Fitting a minibinder to a DUF4440 protein

A surface that mixes charged, polar and greasy side chains is an awkward thing to bind. Covering its hydrophobic parts also strips water from nearby polar groups, which then need new partners. That is the problem posed by this site on a DUF4440 domain-containing protein from Burkholderiales.

Target sequence: MTQNPLTPSDSESLLLDLETQRCEAMKRADFARLREILHPGLTHVHAKGQTDDYESYFRAGGTHVDYRQIDRSELKVQVLGSTALMTGRQLLVAVRKDGSGTVRIDSRVMQVWVQEDGQWRQLAFQTTPLEMSITQET

The starting design is a 92-residue minibinder that meets the target with helix 1, helix 3 and the loop at its C-terminus.

Starting sequence: SNMTPKEKRRAELKAKIKKNTRILKAKIEQVKEQAPQLGDEVPKYEAMLAEAKELLAEAKANLKAGNLDEAAKLKKKALKILQKVSDEITNY

Predicted structure:
């Protein structure tokens, strides 16, 4: 933590770091870390509209791909007490484990974070795809 | 290589049919895992995968019979079904 009157709020900086950690955990398949970052009340809406809760997210909510690339940009955080809204862009490249293809998705993303007992966790995640393409591997 | 063009095509096609069969098996298991989320659409995907299975069986039979054009056509049709299932059910 730095002491600078022009720096962003400590909650905003922490949430941006948590989002980086979440993306890195997805790329590493670090499910233990993901379970810590995600709130047990999770609602995760996937690019095609399928919705997972915490239990189904870890059963099948991204377990059929390897995340090659997750790039976040244009992140904006609005902290409202113990709740925060995060918006921005995401470029995702995911390789299907069955060999049926590689998917590239450019999206706008909205996320909700909540703080409980001093810990921020992601409560909600939803994307709106701007462009989605599949490169087949024959 | 010592292989003729037809022998090379047969070997390549055999490998592609084998790969598509592995994709089929993976999609069957994925539909089972996602069945609660897929809900009333499960029978649709099961029917699509059953069709792909029949096409791959027919492609294998044509490969054995030396009917390489027909085997390739059937394999391609099966792959399109498998890709459509993957596109509709795989989450990111």
């Amino acid at each position: 933590m730095t002491q600078n009157p022009l720096t962003p709020s400590d909650s905003e900086s922490l949430l941006l770091d948590l989002e980086t950690q979440r993306c890195e955990a997805m790329k590493r398949a670090d499910f233990a870390r993901l379970r810590e970052i995600l709130h047990p009340g999770l609602t995760h809406v996937h690019a095609k509209g399928q919705t997972d809760d915490y239990e189904s997210y870890f059963r099948a909510g991204g377990t059929h791909v390897d995340y090659r690339q997750i790039d976040r940009s244009e992140l904006k955080v609005q902290v409202l007490g113990s709740t925060a809204l995060m918006t921005g862009r995401q470029l995702l490249v995911a390789v299907r484990k069955d060999g049926s293809g590689t998917v590239r998705i450019d999206s706008r993303v909205m996320q909700v974070w909540v703080q409980e007992d001093g810990q921020w966790r992601q409560l909600a995640f939803q994307t709106t795809p701007l462009e989605m393409s599949i490169t087949q591997e024959t | 290589s010592n292989m003729t063009p037809k022998e090379k095509r047969r070997a390549e096609l055999k490998a592609k049919i084998k790969k598509n069969t592995r994709i089929l098996k993976a999609k069957i298991e994925q539909v089972k895992e996602q069945a609660p989320q897929l809900g009333d659409e499960v029978p649709k995907y099961e029917a699509m995968l059953a069709e792909a299975k029949e096409l791959l069986a027919e492609a294998k039979a044509n490969l054995k019979a030396g009917n390489l054009d027909e085997a390739a056509k059937l394999k391609k049709k099966a792959l399109k079904i498998l890709q459509k299932v993957s596109d509709e059910i795989t989450n990111y």

All structures and binding changes here come from computer prediction, not from lab measurement. Each mutant is made from the best design so far, the incumbent, and compared with it.

Problem: The binder's loop residue Asn91 rests against the target's His46 and Gln50, hydrogen bonding to the latter. What does Asn91→Tyr do?

Solution: Predicted binding is essentially unchanged, and the starting design stays. The ring keeps both neighbors and reaches the target's Asp52, while Gln50 loses its hydrogen bonds to this position and to binder Gln34. Extra packing may offset the lost bonds.

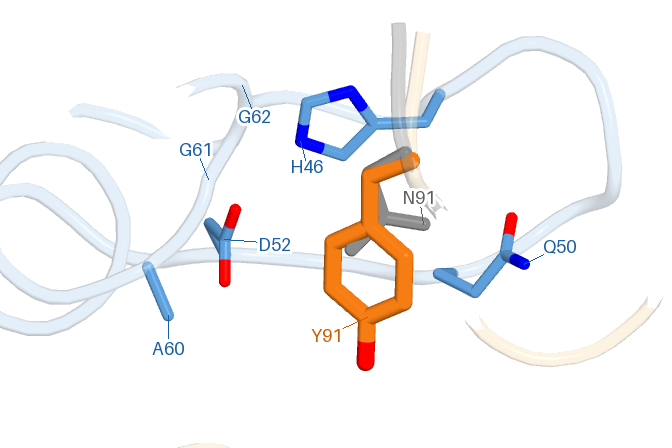
Asn91→Tyr, with the old side chain gray, the new one orange, and target residues including His46, Gln50 and Asp52 blue. Each close-up shows one of several predicted models, with close polar atoms joined by dashes; the text follows the consensus of the predictions, so the two can differ.

Problem: On helix 3, Asp87 forms a salt bridge with the target's Arg96, touches Ile134 and makes a backbone hydrogen bond to Lys48. How does Asp87→Asn fare?

Solution: It scores above the starting design and becomes the incumbent. A hydrogen bond to Arg96 replaces the salt bridge, and the other contacts persist. A neutral amide may satisfy the arginine while costing less to pull out of water.

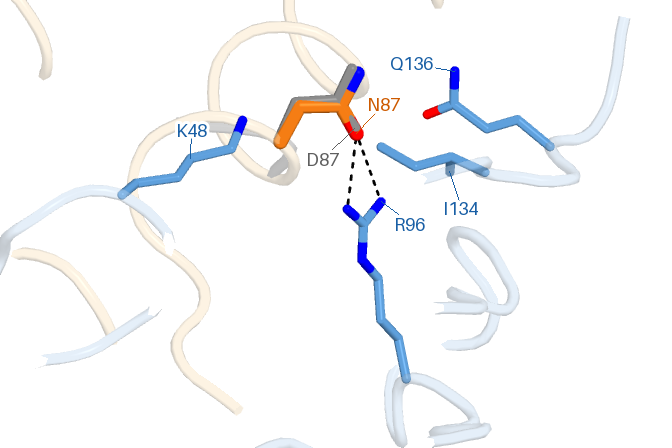
Asp87→Asn beside the target's Lys48, Arg96 and Ile134.

Problem: Gln37, on the binder's helix 1, lies against the target's Ser56 and hydrogen bonds to Arg59. What follows from Gln37→Leu?

Solution: Predicted affinity is lower, so glutamine stays. Leucine only grazes the target's Thr51, Asp52 and Ser56. Its side chain cannot hydrogen bond to Arg59, which probably explains the drop.

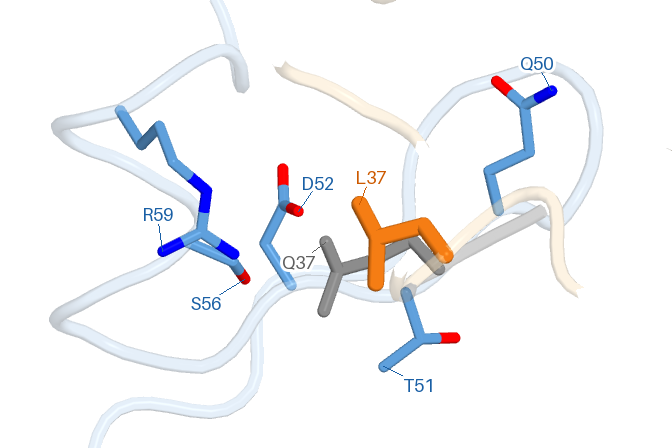
Gln37→Leu near the target's Asp52, Ser56 and Arg59.

Problem: The binder's Ile89 brushes the target's Gln50. Its terminal Tyr92 nestles among the target's Val65, Ala94, Val103, Ile105 and Met132 and hydrogen bonds to Arg96. What about Ile89→His with Tyr92→Met?

Solution: The pair is predicted to be severely damaging and is dropped. The calculation cannot place this mutant reliably, so there are no new contacts to read. Losing an aromatic anchor in a hydrophobic pocket is a plausible cause, but the histidine could also be responsible.

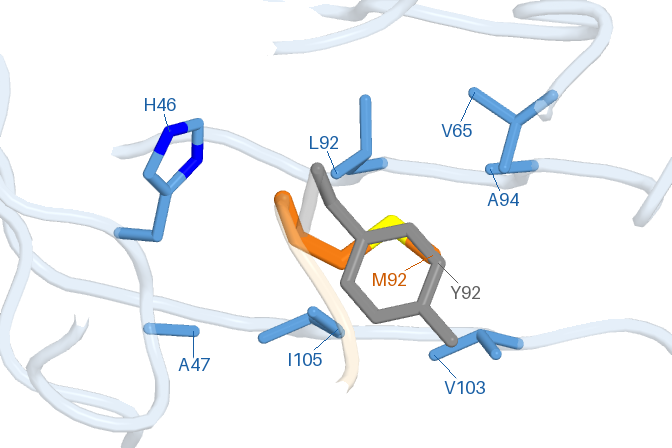
Tyr92→Met with the target's Val65, Ala94, Val103 and Ile105.

Problem: Ser86, on the binder's helix 3, sits against the target's Arg96 and hydrogen bonds to Ser100. How does Ser86→Trp compare?

Solution: It scores far below the incumbent. Tryptophan touches the target's Arg96 and Ile134 but gives up the Ser100 bond. Neighboring contacts shift too, with binder Asn87 leaving Ile134 and binder Tyr92 trading the target's Met132 for Lys48. The bulky ring probably crowds a spot suited to a small polar group.

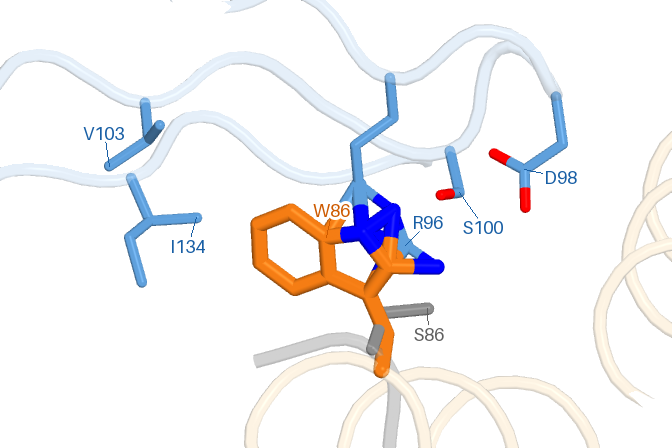
Ser86→Trp among the target's Arg96, Ser100 and Ile134.

Problem: In the binder's terminal loop, Thr90 skims the target's His64, Val65 and Arg96. What is the effect of Thr90→Ser?

Solution: The swap is predicted to be tolerated, without displacing the incumbent. Serine hydrogen bonds to Arg96, but among other shifts, binder Ser86 loses its bond to target Ser100. The gains and losses seem to cancel.

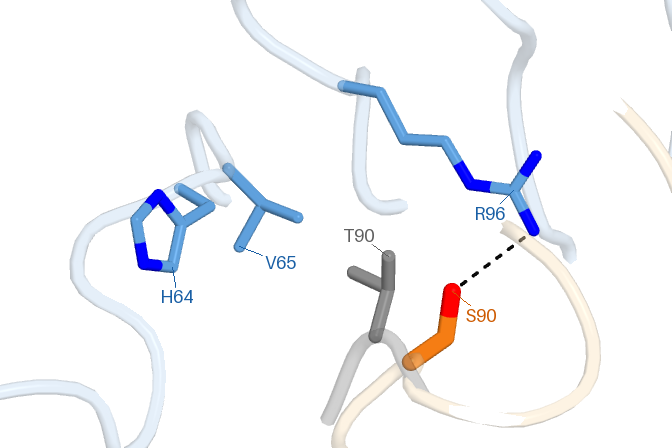
Thr90→Ser next to the target's His64, Val65 and Arg96.

Problem: The binder's Gln30, on helix 1, leans on the target's His64. What happens with Gln30→Glu?

Solution: The mutant scores about level with the incumbent and is set aside. Glutamate leans on the same histidine, suggesting that this contact cares little about the added charge.

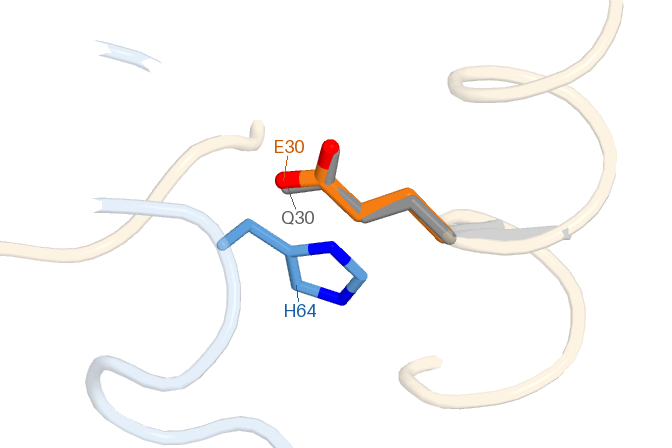
Gln30→Glu facing the target's His64.

Problem: The binder's Glu88 lightly contacts the target's Lys48, while its Asn91 meets the target's His46 and bonds to Gln50. How do Glu88→Ala and Asn91→Glu fare together?

Solution: Predicted affinity hardly moves, and neither swap is kept. Ala88 remains peripheral. Glu91 retains the packing but loses the hydrogen bond and brings its negative charge near the target's Asp52. A new backbone hydrogen bond between binder Tyr92 and target Ala47 may help compensate.

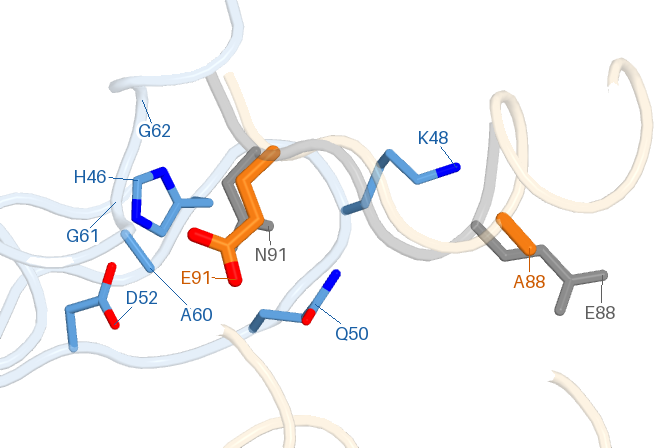
Glu88→Ala and Asn91→Glu with the target's His46, Lys48, Gln50 and Asp52.

Problem: Back at the binder's Gln30, which lies against target His64, what does Gln30→Met do?

Solution: Predicted binding is about the same, and the incumbent stands. Methionine also rests on His64. Since amide, acid and thioether all serve, a side chain of about this length may be enough.

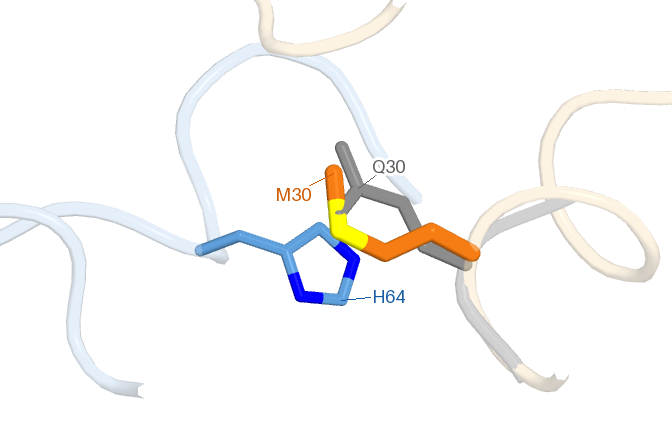
Gln30→Met alongside the target's His64.

Problem: On helix 3, binder Leu79 touches the target's Glu137 and Thr138, and binder Asn87 engages the target's Lys48, Arg96 and Ile134. What comes of Leu79→Tyr plus Asn87→Tyr?

Solution: The calculation disfavors the pair, so it is discarded. Tyr79 shifts to the target's Gln136, while Tyr87 lies against Lys48 and Ile134 with no bond to Arg96. Target Gln50 also loses hydrogen bonds. These polar losses may matter, though neither swap can be blamed alone.

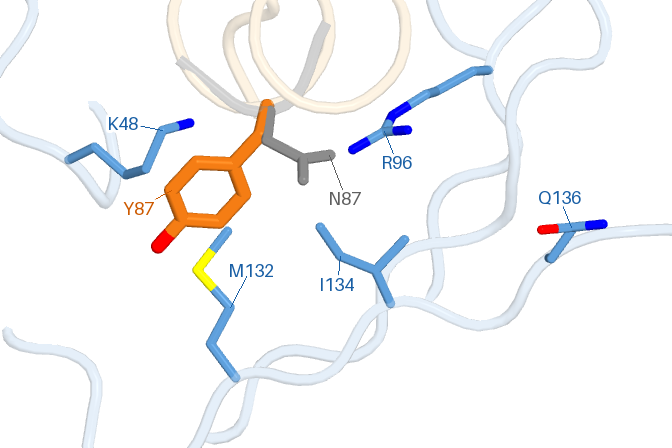
Asn87→Tyr amid the target's Lys48, Arg96 and Ile134.

Problem: Lys19, on the binder's helix 1, forms a salt bridge with target Glu137, and binder Glu88 just reaches target Lys48. What about Lys19→Arg with Glu88→Trp?

Solution: Predicted binding is reduced, and the incumbent remains. Arginine keeps the bridge and adds a hydrogen bond to the backbone of target Gly99, while Trp88 makes a backbone hydrogen bond to target Gln50. These contacts do not explain the decline.

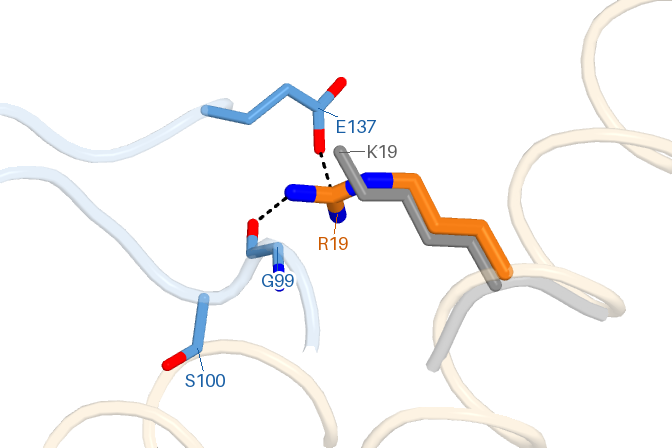
Lys19→Arg near the target's Gly99, Ser100 and Glu137.

Problem: The binder's Gln37 still touches the target's Ser56 and bonds to Arg59. How does Gln37→Arg fare?

Solution: This mutant scores below the incumbent. The new arginine forms a salt bridge with the target's Asp52 but abandons Arg59, and binder Gln34 loses its bond to target Gln50. As with leucine, leaving Arg59 unpartnered appears costly.

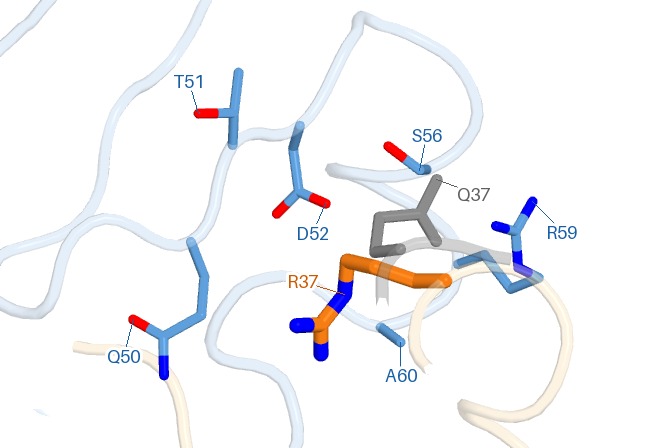
Gln37→Arg with the target's Gln50, Asp52 and Arg59.

Problem: Starting from that same glutamine, with its contacts to the target's Ser56 and Arg59, what does Gln37→Glu do?

Solution: Predicted affinity is higher, making this the new incumbent. Glutamate forms a salt bridge with Arg59 and touches the target's Gln50, although it sits near the like-charged Asp52. The variants here together suggest that pairing with Arg59 matters more than complementing Asp52.

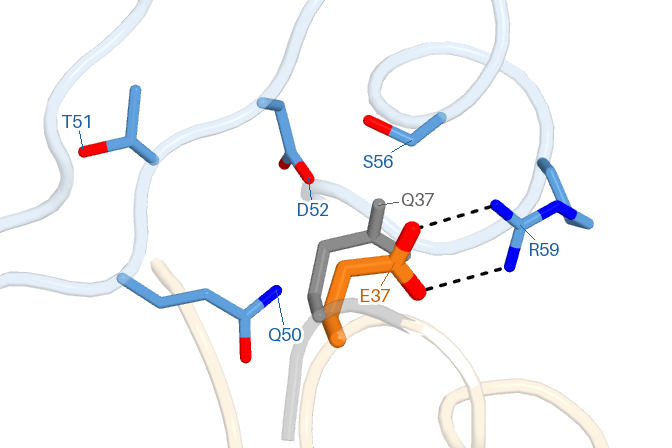
Gln37→Glu beside the target's Gln50, Asp52 and Arg59.

Problem: Lys27, on the binder's helix 1, makes a salt bridge with the target's Asp98. What follows from Lys27→Asn?

Solution: The swap is predicted to be tolerated but is not carried forward. Asparagine scarcely reaches Asp98, so the bridge seems to contribute little.

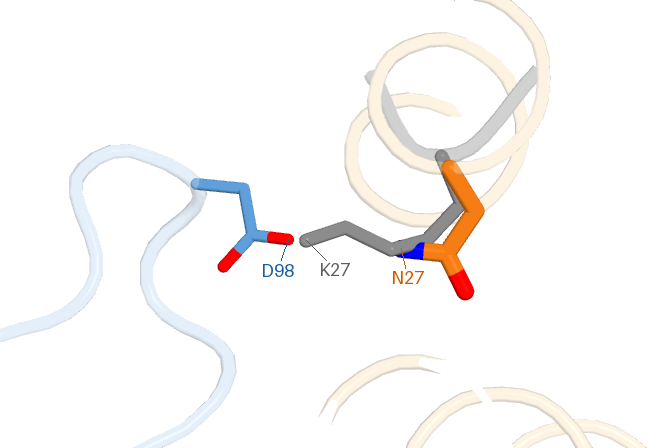
Lys27→Asn opposite the target's Asp98.

Problem: Binder Lys27 still pairs with target Asp98, and binder Asn91 still meets target His46 and bonds to Gln50. What happens with Lys27→Leu and Asn91→Pro together?

Solution: Predicted binding is greatly improved, and both swaps enter the incumbent. Leucine lies against Asp98, and proline against the target's His46 and Gly61. Binder Ser86 gains a hydrogen bond to Asp98 and binder Ile23 reaches target Gly99, although Gln50 loses hydrogen bonds. Proline may stiffen the loop beside Tyr92, and leucine may help seat helix 1, but their contributions cannot be separated.

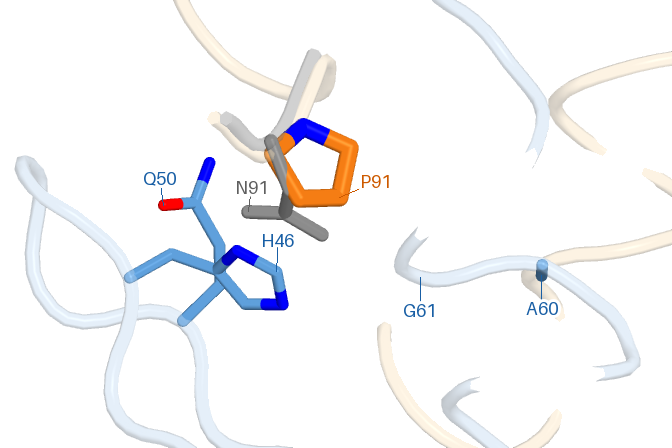
Asn91→Pro with the target's His46, Gln50 and Gly61.

Problem: Gln83, on the binder's helix 3, touches the target's Gln136 and hydrogen bonds to the backbone of Glu137. How does Gln83→Leu compare?

Solution: The swap is predicted to be advantageous and is kept. Leucine stays against Gln136 and gives up the hydrogen bond. Meanwhile, binder Lys16 bonds to the backbone of target Thr138, and binder Ile23 meets Glu137. The target's tail may settle more snugly against the binder.

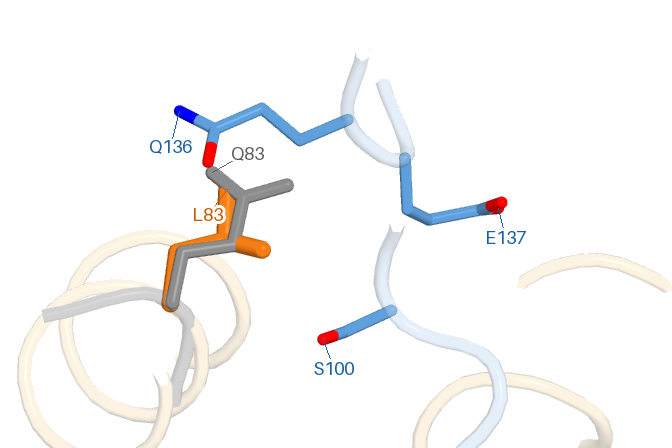
Gln83→Leu near the target's Ser100, Gln136 and Glu137.

That mutant is the best design overall and scores far above the start. It carries Lys27→Leu, Gln37→Glu, Gln83→Leu, Asp87→Asn and Asn91→Pro.

Final sequence: SNMTPKEKRRAELKAKIKKNTRILKALIEQVKEQAPELGDEVPKYEAMLAEAKELLAEAKANLKAGNLDEAAKLKKKALKILLKVSNEITPY

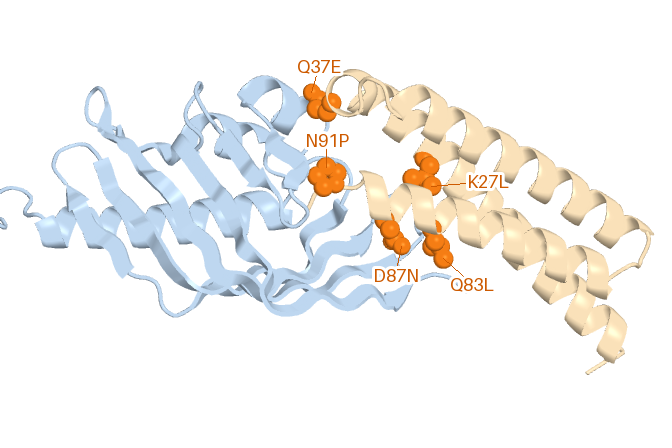
The final complex, with the target pale blue, the binder pale orange and the side chains that differ from the start shown as orange spheres.

Against this target, the predictions favor a binder with Tyr92 in the hydrophobic pocket formed by the target's Val65, Ala94, Val103 and Ile105. They favor compact, neutral polar residues, Ser86 and Asn87, around the target's Arg96, an acid at binder position 37 to meet the target's Arg59, and leucine at 83 against the target's tail. The binder's Leu27 and Pro91 are favored as a pair, while position 30 accepts varied chemistry and position 90 takes serine or threonine.

The predictions argue against tryptophan at binder position 86 and against side chains at 37 that abandon the target's Arg59. Replacing the binder's Tyr92, or putting aromatics at 79, 87 or 88, also looks risky, though that evidence comes only from paired swaps.